The target is a bacterial corrinoid adenosyltransferase.

Target sequence: MKIYTKMGDSGETSLWGKAGEKRSPKDASRVEAYGAVDEVNSAIGLARALGVDSRLDTMLLAIQHRLFALGADLSNINEDRVNRITDDDVARLEAWIDQLDQALPPLKAFILPGGSRQAAQLHMARTIARRAERRLVTFVREDATYGVHLKFLNRLSDFLFQAARTANLAAGQADVLAEF

Starting binder sequence: GEEITKESLSEALDKIYDAMLEKAAEYSEEEFEEHFDKYAELKDEYWAGFRNGEADQEEEEEFFEILEELLEEIEQ

In silico complex, binder last:
Amino acid sequence: MKIYTKMGDSGETSLWGKAGEKRSPKDASRVEAYGAVDEVNSAIGLARALGVDSRLDTMLLAIQHRLFALGADLSNINEDRVNRITDDDVARLEAWIDQLDQALPPLKAFILPGGSRQAAQLHMARTIARRAERRLVTFVREDATYGVHLKFLNRLSDFLFQAARTANLAAGQADVLAEF
Amino acid sequence: GEEITKESLSEALDKIYDAMLEKAAEYSEEEFEEHFDKYAELKDEYWAGFRNGEADQEEEEEFFEILEELLEEIEQ
């Protein structure tokens, strides 16, 4: 089995384009969004490797599968493609946020990203997800069929914020309030 | 006005987001980024002060007005 393969090899030119051809701005935006989504997935993988409680770990693993599917959607350039990410994926994130909220105390101010190792890494994943969202927005301006993918990333950063707070609570670490 | 709730604020933020996406092609890149930056700041304030926070009803009503102003700006 080859370790490398041409993406989008369905009888059309790969996402990487032909040798020697200059990429269009749309191709560059797609590549940057794909890379940022891959980074989010890797950051979540590290958070899981540091060890979180089993319920949060189950949610994070499911999210990693959906981020892989999201990346596959971004790499598929066929006009008649069927996207794997759906509104149900967004609703699932919202439901998980609500579940995490049930155990979290109210905050009195903005918090600093940090605390336990797991929370610090989840905050890193959160900020990477926000960057991925901005990169995907540029691409969506040119192709509106990725609106649901953008909503998924938007909700993912909200989820990761609450996940980081959940990880701190489980570790017995207080969230640190920001000072101005 | 009507009673403003955390759901009212969340819905307003969603409307702003949807409006930015719908209008994206009509803006220059600079104008779009400016709207997105304002949205992102307001989303952070919503989470810290309202969804996770202890803001009172008067604060919720004031925040809602700010959200509606941004939505109107985007939809123009």
């Amino acid at each position: 089995m080859k370790i490398y393969t041409k993406m989008g090899d369905s009888g059309e030119t790969s996402l990487w384009g032909k040798a020697g051809e200059k990429r269009s701005p749309k191709d560059a935006s797609r590549v940057e969004a794909y890379g940022a989504v891959d980074e989010v997935n890797s950051a979540i993988g590290l958070a899981r490797a540091l060890g979180v409680d089993s319920r949060l770990d189950t949610m994070l693993l499911a999210i990693q599968h959906r981020l892989f599917a999201l990346g596959a959607d971004l790499s598929n350039i066929n006009e008649d493609r069927v996207n794997r990410i759906t509104d149900d994926d967004v609703a699932r994130l919202e439901a998980w946020i609500d579940q995490l909220d049930q155990a979290l105390p109210p905050l009195k101010a903005f918090i600093l990203p940090g605390g336990s190792r797991q929370a610090a890494q989840l905050h890193m994943a959160r900020t990477i997800a926000r960057r991925a969202e901005r990169r995907l927005v540029t691409f969506v301006r040119e192709d509106a069929t990725y609106g649901v993918h953008l909503k998924f990333l938007n909700r993912l950063s909200d989820f990761l914020f609450q996940a980081a707070r959940t990880a701190n609570l489980a570790a017995g670490q207080a969230d640190v309030l920001a000072e101005f | 006005g009507e009673e403003i709730t955390k759901e009212s604020l969340s819905e307003a933020l969603d409307k702003i987001y949807d409006a930015m996406l719908e209008k994206a092609a009509e803006y220059s890149e600079e104008e779009f980024e400016e709207h997105f930056d304002k949205y992102a700041e307001l989303k952070d304030e919503y989470w810290a002060g309202f969804r996770n926070g202890e803001a009172d009803q008067e604060e919720e009503e004031e925040f809602f007005e700010i959200l509606e102003e941004l939505l109107e700006e985007i939809e123009q």

All structures and binding effects described here are computed, and none has been tested by experiment.

## Design 1: positions 24 and 54

Following A24Q+E54W, predicted binding is reduced, so the starting binder remains the reference for comparison. In the binder's first helix, Gln24 only repeats what alanine does, resting against the target's Arg141 and hydrogen bonding to it through the backbone. Loop residue 54 leaves the target's Pro106 and, as tryptophan, lies against Lys108, Ala109 and Phe110. These contacts do not readily explain the decline.

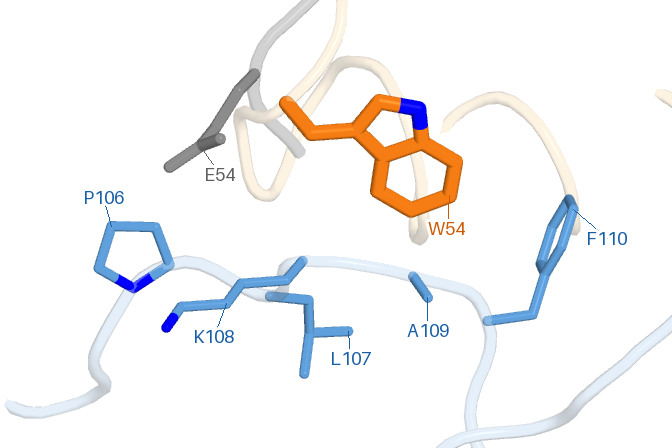
E54W beside target residues Pro106 to Phe110, with the old side chain gray, the new one orange and the target's residues blue. Only one of the repeated predictions is pictured each time, with dashes for its possible hydrogen bonds; the text goes by what most predictions agree on, which may be fewer bonds.

## Design 2: positions 14, 47 and 49

The D14N+W47Y+G49Q change seems to help predicted binding, and this design becomes the reference. In the first helix, Asn14 turns a salt bridge with the target's Arg155 into a hydrogen bond. In the second, Tyr47 gives up tryptophan's contact with the target's Ile97 and hydrogen bond to Asp158, but still lies against Asp158 and Gln162 and adds Phe161.

Gln49 only grazes the target's 107–110 loop, yet the neighboring Ala48 gains backbone hydrogen bonds to that loop's Lys108 and Ala109. The smaller ring may let the helix settle closer, though none of the three replacements is tested alone.

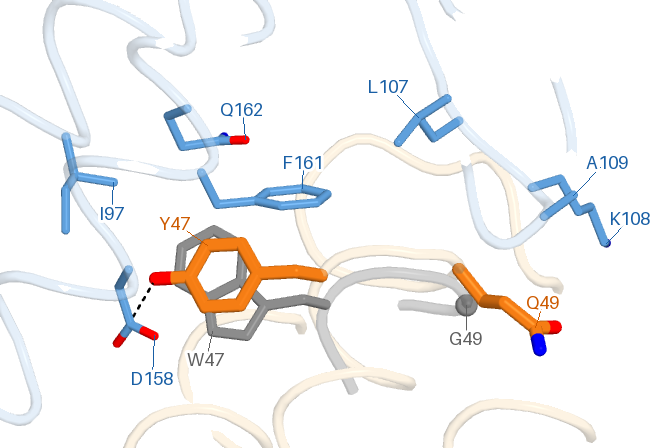
W47Y and G49Q near the target's Ile97, Leu107 to Ala109, Asp158, Phe161 and Gln162.

## Design 3: positions 36, 45 and 47

The model estimates that F36L+E45L+Y47A diminishes binding. Two rings disappear from the binder's second helix. Phe36 covers the target's Glu133, Arg134 and Val137, whereas leucine reaches only Arg134, and Ala47 keeps only Phe161 among tyrosine's partners. Leu45 makes firmer contact with the target's Phe110, but this probably cannot make up for the broad surfaces the rings supply.

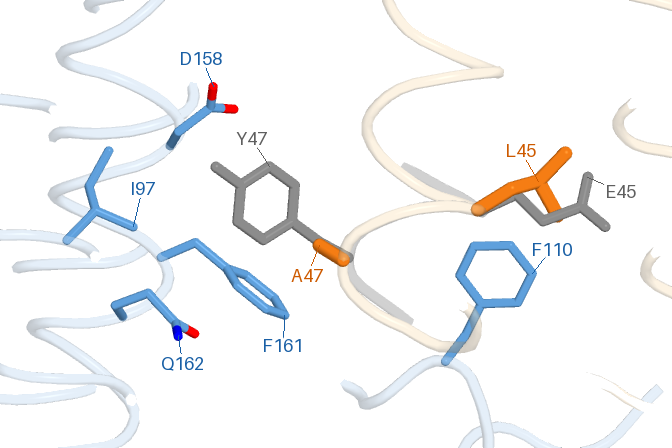
Y47A and E45L with the target's Ile97, Phe110, Asp158, Phe161 and Gln162.

## Design 4: positions 37, 45 and 51

In the calculations, D37L+E45R+R51K appears to compromise binding. Leu37 loses aspartate's salt bridge to the target's Arg134, although the binder's Glu33 picks one up, and position 45 remains peripheral. In the binder's loop, Arg51 pairs with both Asp98 and Asp101 of the target, while lysine pairs only with Asp98. Arginine's wide, forked tip is probably better at spanning two carboxylates. The adjacent Asn52 also loses hydrogen bonds to the target's Leu107, Gln162 and Arg165.

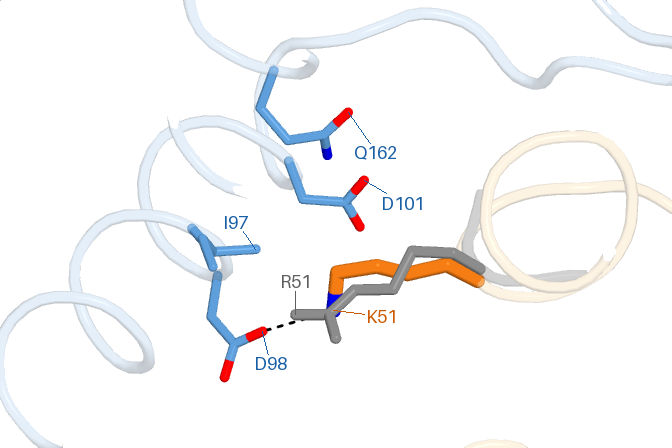
R51K facing the target's Ile97, Asp98, Asp101 and Gln162.

## Design 5: positions 17 and 44

Compared with the reference, Y17Q+D44Y is predicted to reduce affinity sharply. The first helix's Tyr17 lies across the target's Glu133, Leu150, Lys151 and Asn154, hydrogen bonding to Glu133 and the Leu150 backbone. Glutamine bonds to Asn154 and Arg155 but abandons Glu133 and Leu150.

On the second helix, Tyr44 exchanges a salt bridge with the target's Arg130 for contacts with Phe110, Ile111 and Phe161, and the binder's Ala48 loses its backbone bonds. Either replacement could be costly, as the new contacts come at the expense of established ones.

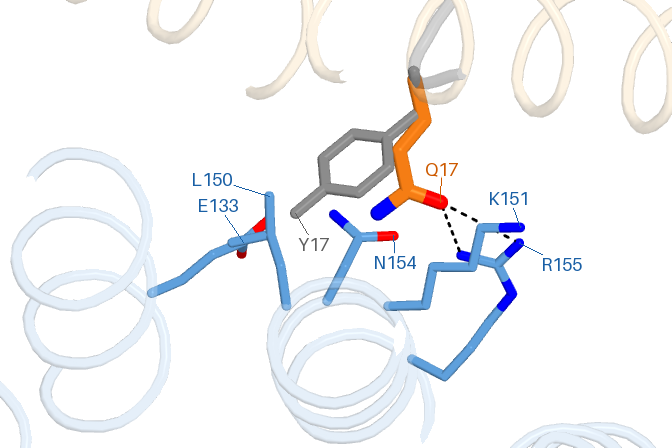
Y17Q among the target's Glu133, Leu150, Lys151, Asn154 and Arg155.

## Design 6: positions 43 and 55

Following K43P+A55G, predicted binding falls steeply, and the model cannot place the binder reliably. In the reference, Lys43 forms a salt bridge with the target's Asp158 and hydrogen bonds to Ser157 and the Asn154 backbone. Proline can do none of this and, lacking a backbone NH, may distort the second helix. Loop residue Ala55 only brushes the target's Lys108, making position 43 the likelier cause.

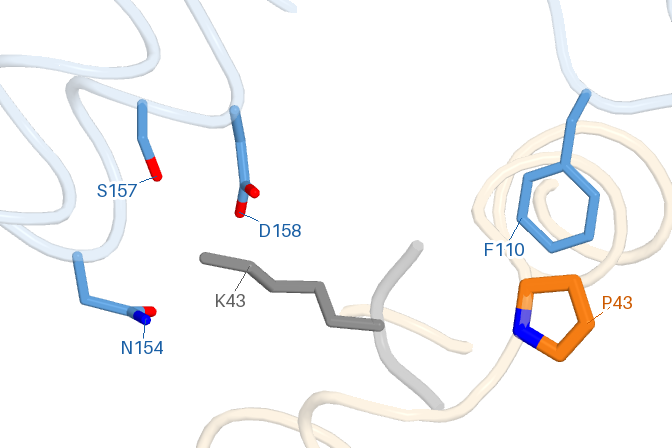
K43P overlaid on the earlier design's pose, near the target's Phe110, Asn154, Ser157 and Asp158.

## Design 7: positions 29 and 51

The E29D+R51I change seems to hurt predicted binding badly. Asp29, in the second helix, gains a salt bridge to the target's Arg141. Ile51, however, makes no lasting contact where arginine bridges Asp98 and Asp101, and the binder's Lys43, Tyr47 and Ala48 each lose an interaction. A hydrocarbon side chain offers the acidic pair no countercharge, which plausibly outweighs the new bridge.

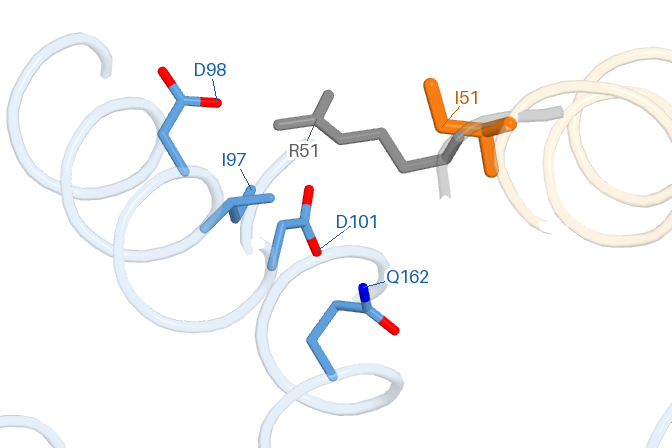
R51I opposite the target's Ile97, Asp98, Asp101 and Gln162.

## Design 8: positions 24 and 40

The model estimates that A24I+A40L boosts binding, making this the new reference. Ile24 preserves the contact and backbone hydrogen bond with the target's Arg141 and extends to Val140. That nonpolar contact, which glutamine does not make in design 1, may explain the gain. Leu40, on the second helix, only skims the target's Arg130 and Arg134, as alanine does, so its share is unclear.

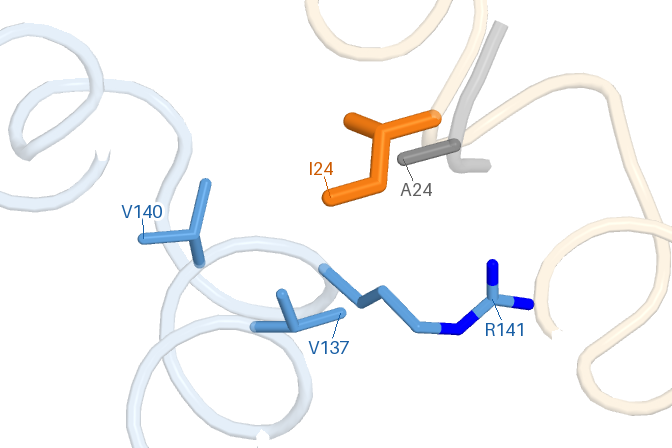
A24I beside the target's Val137, Val140 and Arg141.

## Design 9: positions 48, 52 and 54

In the calculations, A48E+N52P+E54I appears to weaken binding. Glu48 reaches the target's Phe161 but loses alanine's backbone bond to Ala109. Pro52 keeps the backbone link to the target's Leu107 while giving up asparagine's hydrogen bonds to Asp101, Gln162 and Arg165. Ile54 trades a salt bridge with the target's Lys108 for packing along Leu107 to Ala109. Overall, the added packing seems a poor substitute for the lost polar interactions.

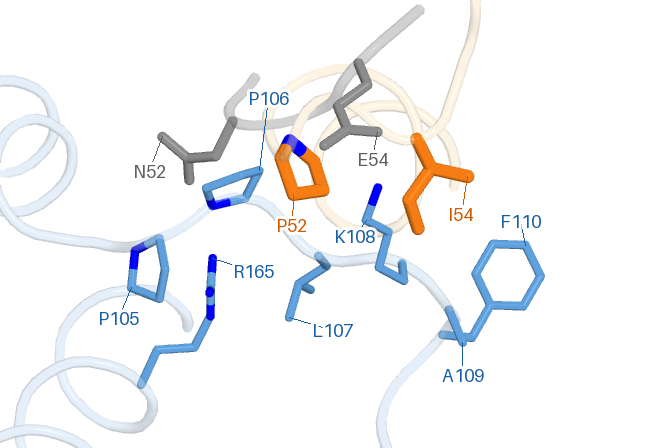
N52P and E54I along the target's Pro105 to Phe110, with Arg165 nearby.

## Design 10: positions 6 and 48

Relative to the reference, K6L+A48L is predicted to reduce affinity. Position 6, in the first helix, has no persistent target contact either way. Leu48 touches the target's Phe110 and Phe161 but, like glutamate, loses the backbone bond to Ala109. The binder's Tyr47 also leaves Phe161, suggesting that a larger residue at 48 crowds this spot.

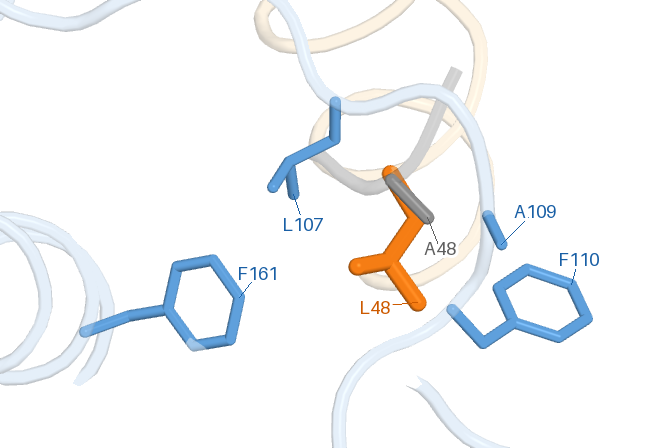
A48L next to the target's Leu107, Ala109, Phe110 and Phe161.

## Design 11: positions 40 and 54

Following L40Q+E54I, predicted binding is enhanced, and both replacements pass into the reference. Where leucine makes only glancing contacts, Gln40 hydrogen bonds to the target's Glu133, so an amide seems to suit these charged surroundings. Ile54 loses glutamate's contact with Pro106 and salt bridge to Lys108, but the binder's Gly53 gains a backbone bond to the target's Leu107. E54I also appears in design 9, so its own contribution remains uncertain.

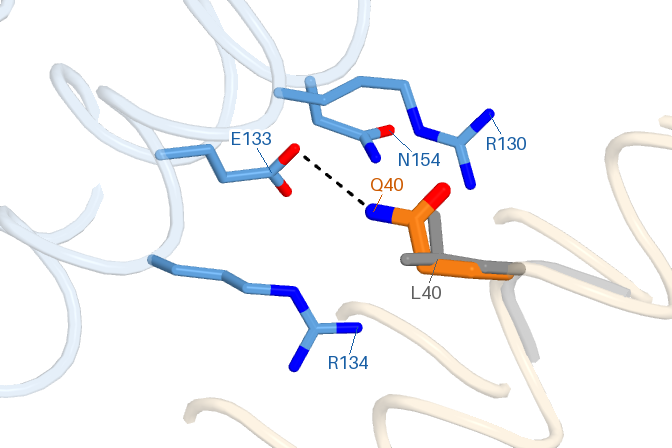
L40Q among the target's Arg130, Glu133, Arg134 and Asn154.

## Design 12: positions 36 and 52

The F36Y+N52P change seems to hurt predicted binding severely. Tyr36 adds a hydrogen bond to the target's Glu133 but loses contact with Arg134. Pro52 again forfeits the bonds to the target's Asp101, Gln162 and Arg165, and the binder's Ala48 separates from Ala109. Both designs containing Pro52 decline, which points to the value of asparagine's amide without clearing Tyr36.

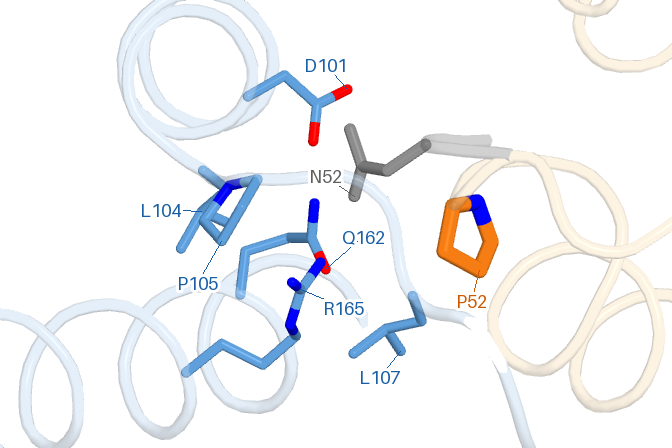
N52P with the target's Asp101, Leu104, Pro105, Leu107, Gln162 and Arg165.

## Design 13: positions 29, 40 and 48

The model estimates that E29D+Q40V+A48L greatly diminishes binding. Asp29 again pairs with the target's Arg141, but Val40 cannot supply glutamine's hydrogen bond to Glu133. Leu48 repeats its earlier behavior: the backbone bond to the target's Ala109 disappears, and the binder's Tyr47 loses Phe161. The penalties at 40 and 48 may add together.

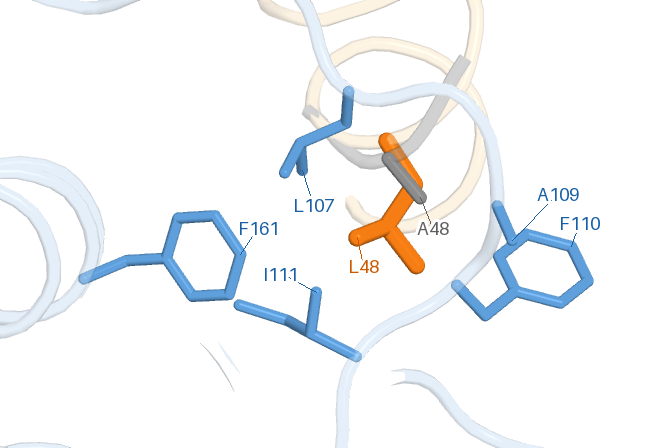
A48L beside the target's Leu107, Ala109, Phe110, Ile111 and Phe161.

## Design 14: positions 21 and 45

In the calculations, L21F+E45G appears to compromise binding. In the first helix, Phe21 keeps leucine's contact with the target's Leu150 and swaps Lys151 for Val137, while the binder's Ile24 loses Val140. The ring may be too bulky for this patch. Gly45 stays at the fringe near the target's Phe110, but glycine's flexibility could destabilize the second helix.

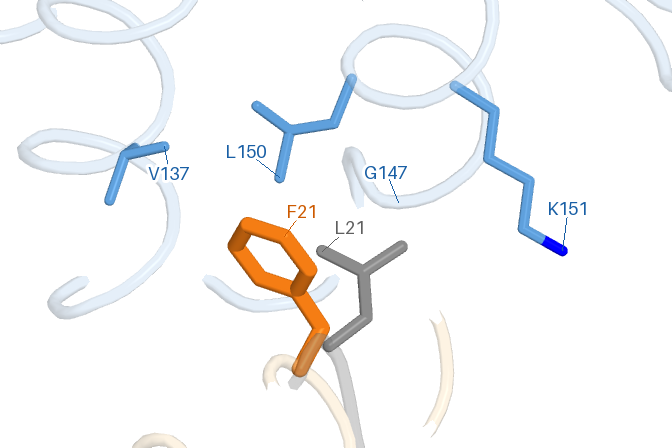
L21F near the target's Val137, Gly147, Leu150 and Lys151.

## Design 15: positions 43, 51 and 59

Against the reference, K43S+R51N+E59D is predicted to reduce affinity substantially. Ser43 hardly reaches the target's Asp158 and loses lysine's bonds to Asn154 and Ser157. Asn51 offers a hydrogen bond to the target's Asp101 in place of arginine's salt bridges. In the third helix, Asp59 drops glutamate's salt bridge to the target's Lys108. All three side chains are shorter and two lose their charge, so reach and charge pairing probably both matter.

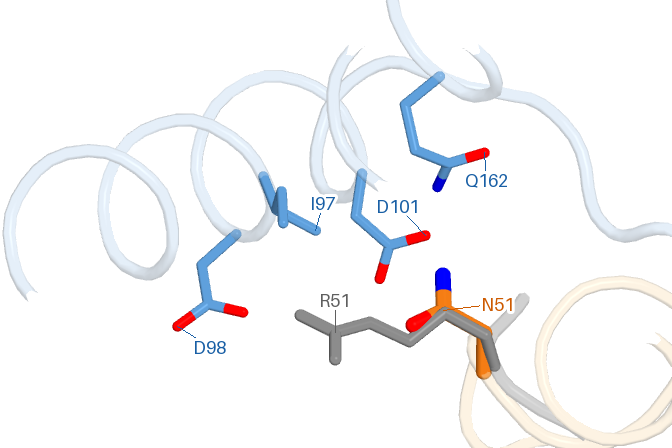
R51N facing the target's Ile97, Asp98, Asp101 and Gln162.

## The final binder

Design 11 is the best overall, carrying D14N+A24I+A40Q+W47Y+G49Q+E54I. It is predicted to bind far better than the starting binder, with a confidently modeled interface.

Final sequence: GEEITKESLSEALNKIYDAMLEKIAEYSEEEFEEHFDKYQELKDEYYAQFRNGIADQEEEEEFFEILEELLEEIEQ

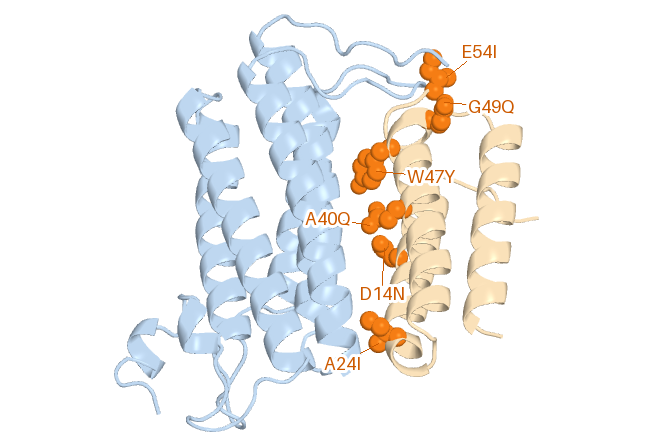
The final complex, with the target pale blue, the binder pale orange and side chains that differ from the start as orange spheres.

## What this target wants

Because replacements are tested in groups, preferences at single positions are inferences. The predictions favor long, positive binder side chains facing the target's acidic residues: Lys43 at Asp158, and Arg51 across Asp98 and Asp101. The binder's Asp37, Asp44 and Glu59 pair in turn with the target's Arg134, Arg130 and Lys108. Amides suit the polar sites, with the binder's Gln40 bonding to Glu133 and its Asn52 linking Asp101, Gln162 and Arg165.

For packing, the predictions favor aromatic rings at binder positions 17, 36 and 47, and branched nonpolar residues at 21 and 24, against the target's Leu150 and Val140. A small alanine at 48 appears to let the binder's backbone meet the target's loop at Ala109.

They disfavor proline at 43 or 52, bulk at 48, removing the rings, and shortening or neutralizing the positive residues. An extra contact tends not to help when the same design sacrifices established hydrogen bonds and salt bridges.